# Designing a nanobody against an SseB N-terminal domain protein

The target is the SseB protein N-terminal domain-containing protein from Gemmataceae: MSDEIQPFVVYRIDGAQMECALWQFKDGQKALAFFLSGDAATSFKESANLGPEWKIFCPAREALLQMLKGCHEAGIGYAVLDPDLERAKRIFNIQDILSAVAE

The starting nanobody, numbered sequentially rather than by an antibody scheme, is: QVQLVESVGGLVQPGDSLRLSCAASGPTYGIFLMAWFRQVPGKEREFVSHIAFDGSTYYADSVEGRFTISRDSAKRTVYLQMNTLAPEDTAAYYCAAGTKWSFRLDELKAYDSWGQGTLVTVSS

Structure prediction before any mutation:
């Protein structure tokens, strides 16, 4: 049985710019938000009052890894699973994920 | 590595139309972005158009309204329909694909695979 997760992200593309929805720690640091289901992503989108230009995407494994690398290079060091407006239930260090996959 | 093969370009007259295609092969599952760039000798490659994984399209100001990018996702082929061609459209046209996240999708660094280029000449 595979332990791999195929998470969903909330994103938008505006002209030549691509953005992913981020979750914010209390100290102002930002994390990539990802979700175990499309329903969870939809709930976050609605509760965060994100407009209809924001869409939901389930990247394949290779695309996810490249997205994580891009986040890390842009200074986003963490990803949070299934966050709500108040709390992040699980927090991942992106560098640790990338190091584990490189083995 | 993704491999990209462009169709043959051509020599056309002003006002003509031409359609370019670009077929992607290899490990195509990670492609976020496909695009066309062009280059006039002695100048840097310039962005023409892109189509993202979700079908979103964007065009450089100089071609908007005249060029259309599209995709046949079943065959992993991207097209550039070029209408109302003018001499300033003469260039080598390059197909490009990006597998990495980028904040700016009209920049060269967003793309990590490139075709060999195909020449389009619009007579003056």
């Amino acid at each position: 049985m595979s332990d791999e997760i195929q998470p969903f992200v909330v994103y938008r593309i505006d002209g030549a710019q691509m953005e992913c929805a981020l979750w914010q720690f209390k100290d102002g640091q930002k994390a990539l938000a990802f979700f175990l289901s499309g329903d969870a992503a939809t709930s976050f989108k609605e509760s965060a009052n994100l407009g209809p230009e924001w869409k939901i995407f389930c990247p394949a494994r290779e695309a996810l890894l490249q997205m994580l690398k891009g986040c890390h290079e842009a200074g986003i060091g963490y990803a949070v699973l299934d966050p709500d407006l108040e709390r992040a239930k699980r927090i991942f260090n992106i560098q640790d994920i990338l190091s584990a996959v490189a083995e | 590595q993704v491999q990209l093969v462009e169709s043959v370009g051509g020599l056309v007259q002003p006002g003509d139309s031409l359609r370019l295609s670009c077929a992607a092969s290899g490990p195509t599952y990670g492609i976020f972005l496909m695009a066309w760039f062009r280059q006039v000798p002695g100048k840097e490659r310039e962005f023409v158009s892109h189509i993202a994984f979700d079908g979103s399209t964007y065009y450089a100001d100089s071609v908007e309204g005249r060029f259309t990018i599209s995709r046949d996702s079943a065959k992993r082929t991207v097209y550039l329909q070029m209408n109302t061609l003018a001499p300033e459209d003469t260039a080598a046209y390059y197909c490009a694909a990006g597998t990495k996240w980028s904040f700016r999708l009209d920049e060269l660094k967003a793309y990590d695979s490139w075709g060999q280029g195909t020449l389009v000449t619009v007579s003056s």

All structures and effects described here are computed, not measured in experiments.

## CDR3 and the CDR2 aspartate

The first candidate is D106→Y, in the binder's CDR3, where the aspartate rests against target A16. Predicted affinity is lower than for the starting design. No reliable binding mode emerges, perhaps because the ring is too bulky beside this target loop.

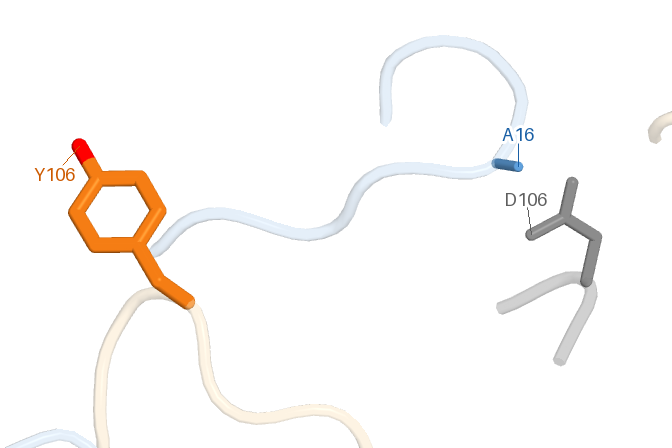
D106→Y near target A16, overlaid on the earlier pose, with the old side chain gray, the new one orange and target residues blue. Throughout, dashed lines are the polar contacts of just the one model drawn; only those that persist from model to model count as bonds in the text.

D54→I + W101→V changes two loops. In CDR2, D54 touches and hydrogen-bonds to target Y11 and forms a salt bridge with target K55; in CDR3, W101 lies against target C20 and M67. The pair is expected to reduce affinity, and its placement is uncertain. Lost polar bonds, lost hydrophobic bulk or both could be responsible.

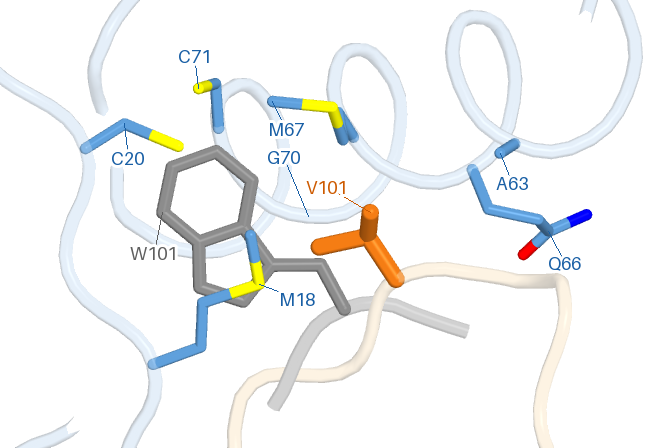
W101→V with target M18, C20 and M67.

W101→Y alone puts a different aromatic next to target C20 and M67. It comes out behind in the prediction, without a dependable pose. The smaller, more polar tyrosine probably covers these sulfur-containing side chains less well.

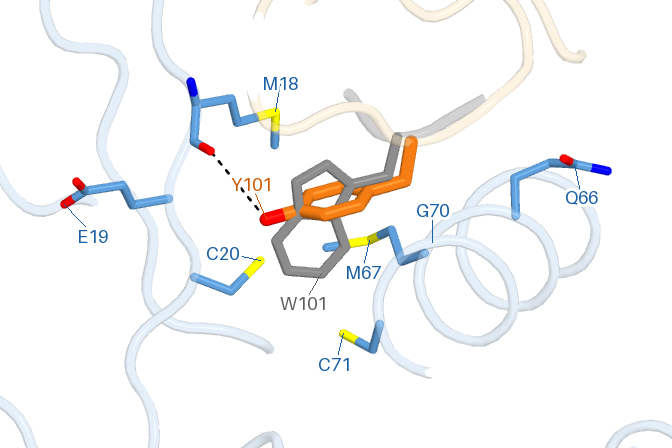
W101→Y among target M18, C20, M67 and C71.

D54→E lengthens the acid that engages target Y11 and K55. This is predicted to be damaging, and the complex is poorly defined. Since the charge is unchanged, aspartate's shorter reach seems to matter.

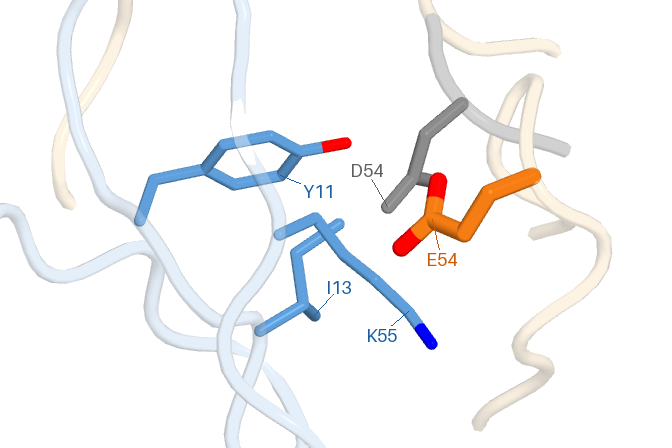
D54→E beside target Y11, I13 and K55.

Next is F32→D + F103→L. F32, in CDR1, contacts target F57, A63 and M67, while F103, in CDR3, touches target A74 and makes a backbone-to-backbone hydrogen bond with target M18. Predicted affinity drops, and no clear pose is found. A charge in F32's nonpolar surroundings is a plausible cause, though the leucine may contribute.

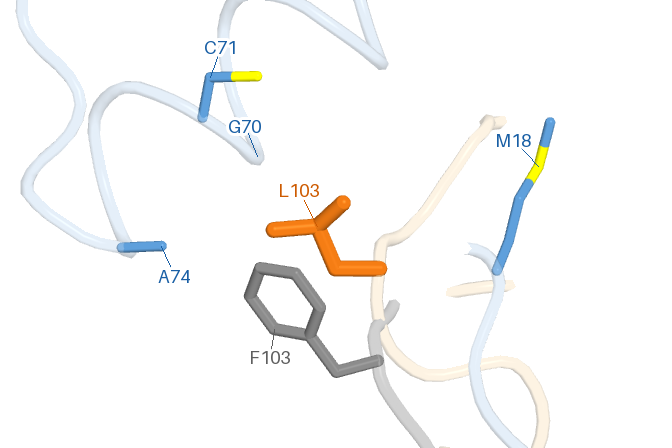
F103→L near target M18, C71 and A74.

D54→K reverses the charge facing target Y11 and K55. The prediction puts it behind the starting design, which remains the running best. The model cannot place it with confidence; repulsion between the lysines is a likely factor.

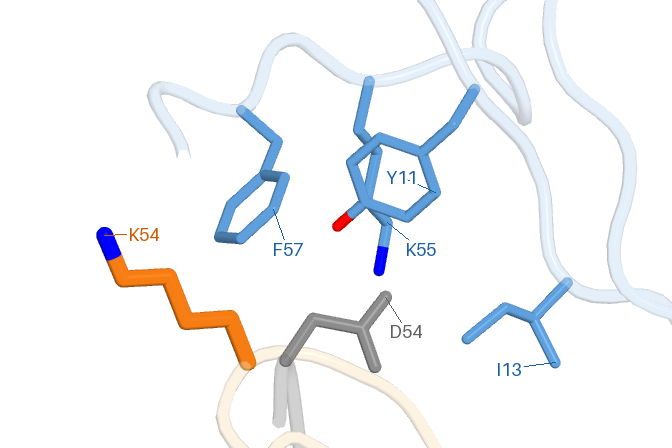
D54→K overlaid on the earlier pose, with target Y11 and K55.

## The loops around target M18

G30→S + F103→A combines a CDR1 position that has no consistent target contact with removal of the ring beside target A74. The pair is expected to enhance affinity and becomes the running best. A103 keeps the backbone bond to M18 but loses A74, and S30 makes no lasting contact, so the contacts do not explain the gain.

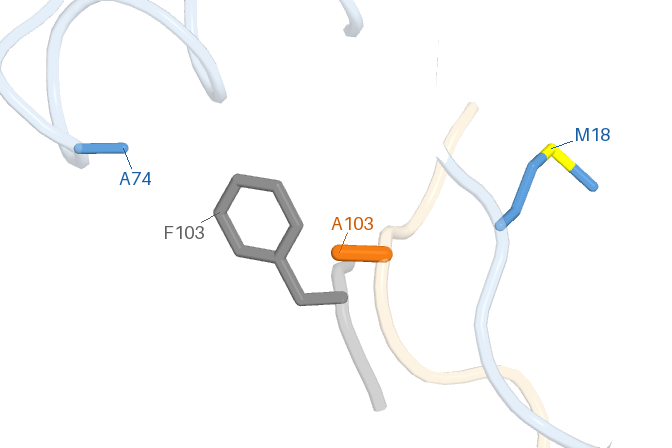
F103→A with target M18 and A74.

D54→G + S102→T removes the acid bonded to target Y11 and K55 and branches a CDR3 serine that only grazes target M18. Predicted affinity is much lower, with no trustworthy pose. Losing the aspartate could account for this, although the threonine's share is unknown.

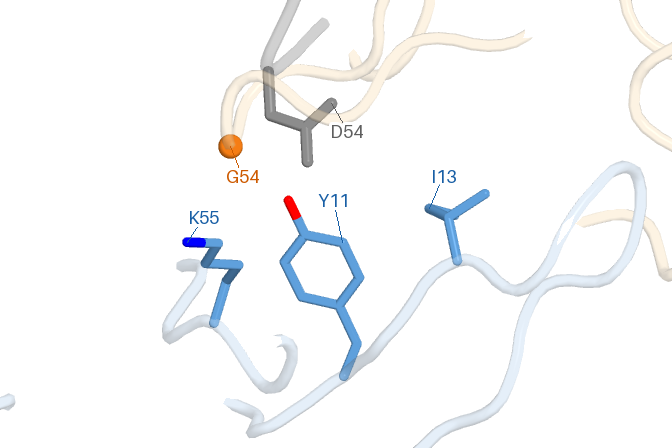
D54→G near target Y11, I13 and K55.

D54→Y + S102→W puts large aromatics at the same sites, facing target Y11 and K55 and target M18 respectively. It comes out far behind in the prediction, and the binding mode is unresolved. Tyrosine cannot replace the salt bridge, and either ring might crowd the interface.

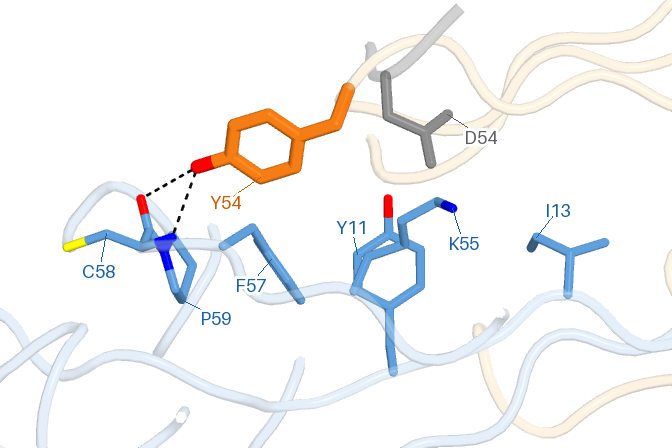
D54→Y with target Y11, K55 and F57.

K100→D + S102→G alters CDR3 residues that lightly touch target Q66 and M18, respectively. The combination is predicted to be very damaging and yields no convincing pose. Aspartate may be repelled by the acidic residues of the target's helical region, or glycine may loosen the loop.

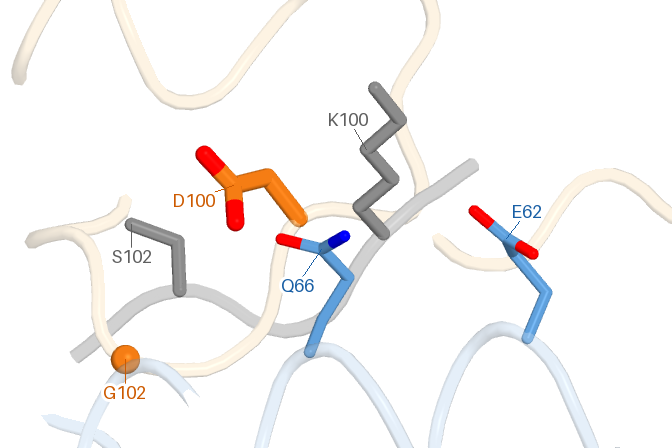
K100→D + S102→G overlaid on the earlier pose, with target E62 and Q66.

In L33→Q + S102→A, the CDR1 leucine has no stable target contact and the serine skims target M18. Predicted affinity is higher, so both mutations join the running best. Q33 and A102 each brush M18, and binder F53 now rests against it too. A snugger fit around the methionine may be the reason, but neither mutation can be credited alone.

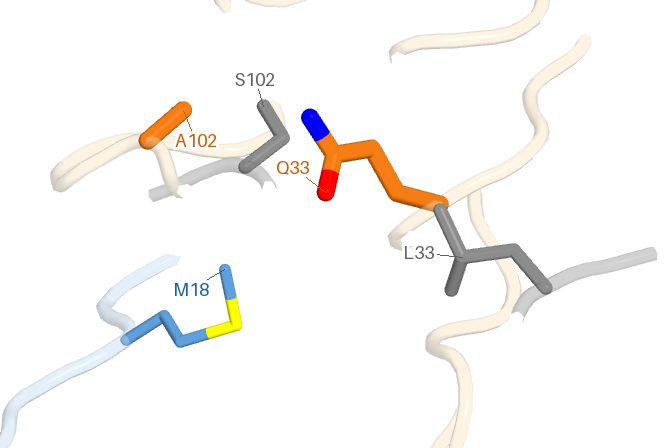
L33→Q + S102→A around target M18.

## CDR1 and the target's helical face

F32→M + T99→I replaces the ring that, in the running best, contacts target A63, along with a CDR3 threonine just reaching target Q66. It is expected to reduce affinity sharply. I99 settles against Q66 and binder Q33 against M18, but M32 holds no steady contact. The new packing may not make up for the missing ring.

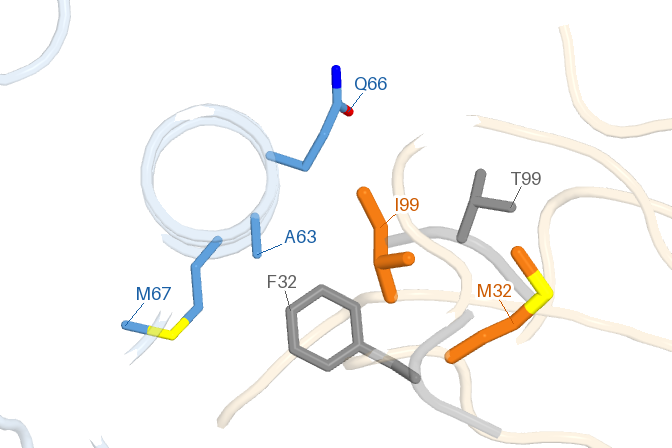
F32→M + T99→I with target A63, Q66 and M67.

F32→P + S56→K changes that ring at target A63 and a CDR2 serine lying against target I13. Predicted affinity falls a long way, and the pose is uncertain. Proline could distort CDR1, while a long, charged lysine may suit the isoleucine poorly.

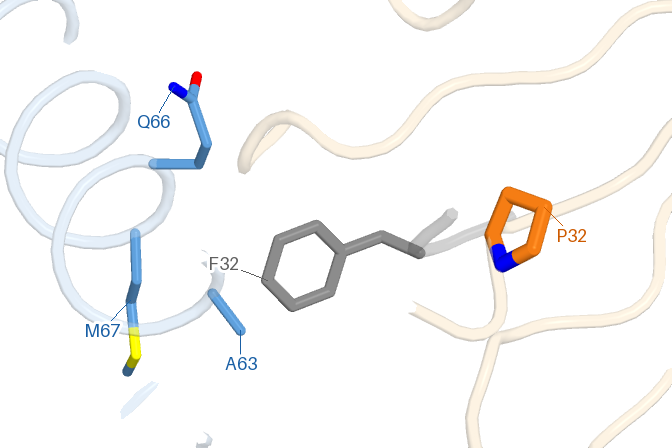
F32→P overlaid on the earlier pose, with target A63, Q66 and M67.

## CDR2 and CDR3 along the target's strands

F53→W + Y58→D mutates two CDR2 aromatics: F53 sits against target Y11, M18 and F57, and Y58 covers target G15 and A16. This candidate trails far behind in the prediction and has no reliable pose. Tryptophan may be too large for its site, and aspartate offers the target loop no flat surface.

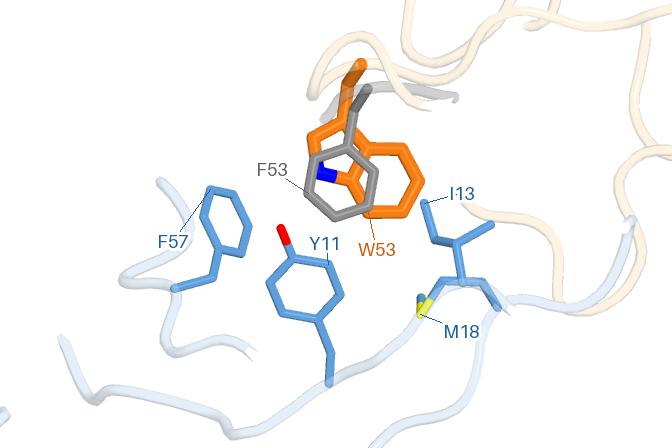
F53→W with target Y11, I13, M18 and F57.

F53→W + A103→P pairs the same change at target Y11, M18 and F57 with one at the residue whose backbone bonds to M18. It is predicted to be strongly damaging, again without a well-defined complex. Proline lacks an amide hydrogen and restricts the backbone, so it may disrupt that pairing, but the tryptophan could equally be responsible.

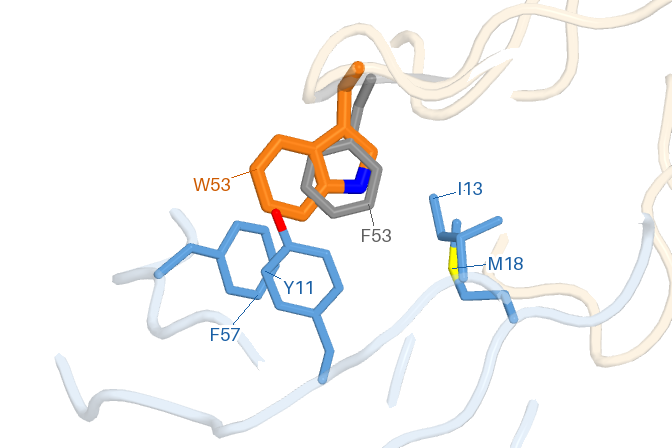
F53→W beside target Y11, M18 and F57.

H50→V + S56→T concerns CDR2 residues touching target A16 and I13, respectively. The pair is predicted to be advantageous and is carried forward. V50 has no persistent target contact, while T56 stays against I13. Threonine's extra methyl may suit the isoleucine, though removing the histidine could also be what helps.

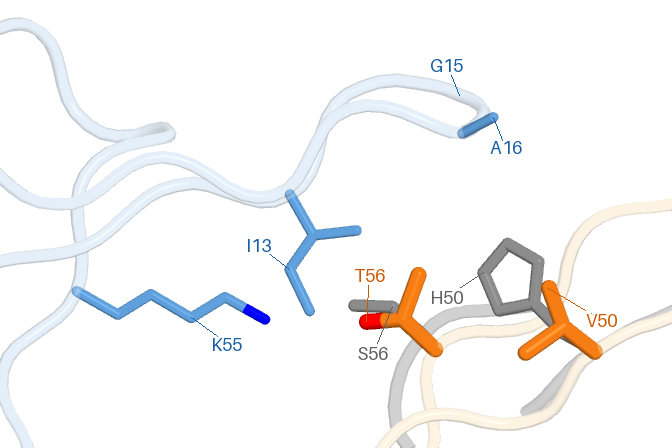
H50→V + S56→T with target I13, G15 and A16.

F53→W + Y58→I again swaps the rings at target Y11, M18 and F57 and at target G15 and A16. Predicted affinity is far below that of the running best. W53 keeps Y11 and F57 but loses M18, I58 retains only G15, and a salt bridge between binder K100 and target E73 disappears. These losses suggest a poorer fit across the interface. Every candidate with W53 fares badly, though it is never tested alone.

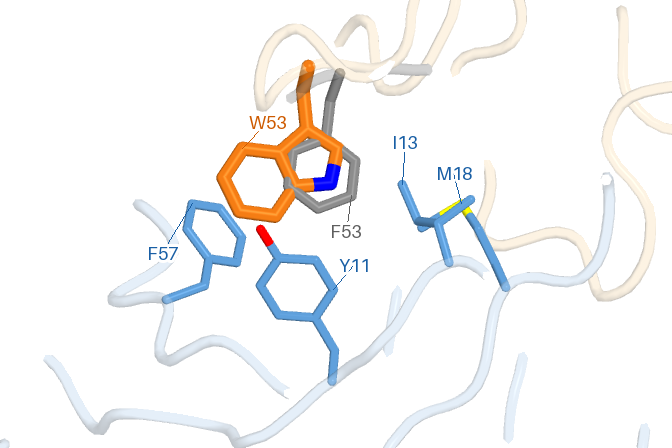
F53→W among target Y11, I13, M18 and F57.

A103→F restores the original ring where alanine contributes just the backbone bond to target M18. It comes out ahead in the prediction and is kept. The bond persists, and F103 now nestles among target C20, C71, A74 and I76, although binder W101 loses contact with target E19. Filling this hydrophobic patch probably explains the gain. The earlier improvement with alanine may therefore have come from G30→S, or the ring may fit better after the intervening mutations.

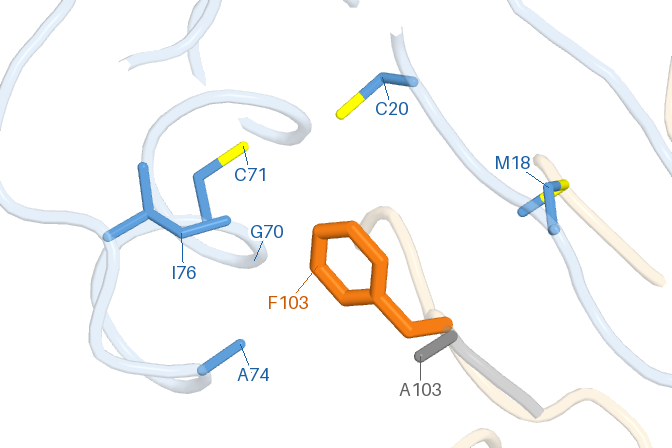
A103→F with target M18, C20, C71, A74 and I76.

## What the target wants from a binder

The best design overall carries G30→S + L33→Q + H50→V + S56→T + S102→A. It has a confidently modelled interface and comes out far ahead of the starting design in the prediction.

Its sequence is: QVQLVESVGGLVQPGDSLRLSCAASGPTYSIFQMAWFRQVPGKEREFVSVIAFDGTTYYADSVEGRFTISRDSAKRTVYLQMNTLAPEDTAAYYCAAGTKWAFRLDELKAYDSWGQGTLVTVSS

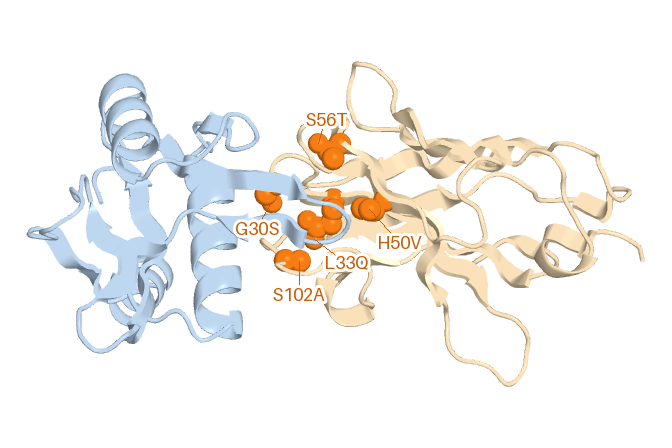
The final complex, with the target pale blue, the binder pale orange and side chains that differ from the start as orange spheres.

The predictions favor a binder with an aromatic core. W101 lies against target Y11, M18, C20, F57 and M67, and F103 fills the patch by target C71, A74 and I76. F32 covers target F57 and the helical face around A63, F53 meets target Y11, M18 and F57, and Y58 covers target G15 and A16. Evidence is most direct for W101 and F103, since the other rings were changed only in pairs.

Polar contacts appear to hold that core in register. The clearest preference is for aspartate at binder position 54, facing target Y11 and K55; even glutamate lowers predicted affinity. Binder K100 pairs with target E73, and the backbones of binder F103 and L105 bond to target M18 and A16. Small side chains look suitable at binder positions 56 (threonine) and 102 (alanine), and aspartate is preferred over tyrosine at 106.

The predictions argue against replacing D54 or shrinking W101. With less certainty, they also disfavor tryptophan at 53, acids at 32, 58 or 100, and proline at 32 or 103.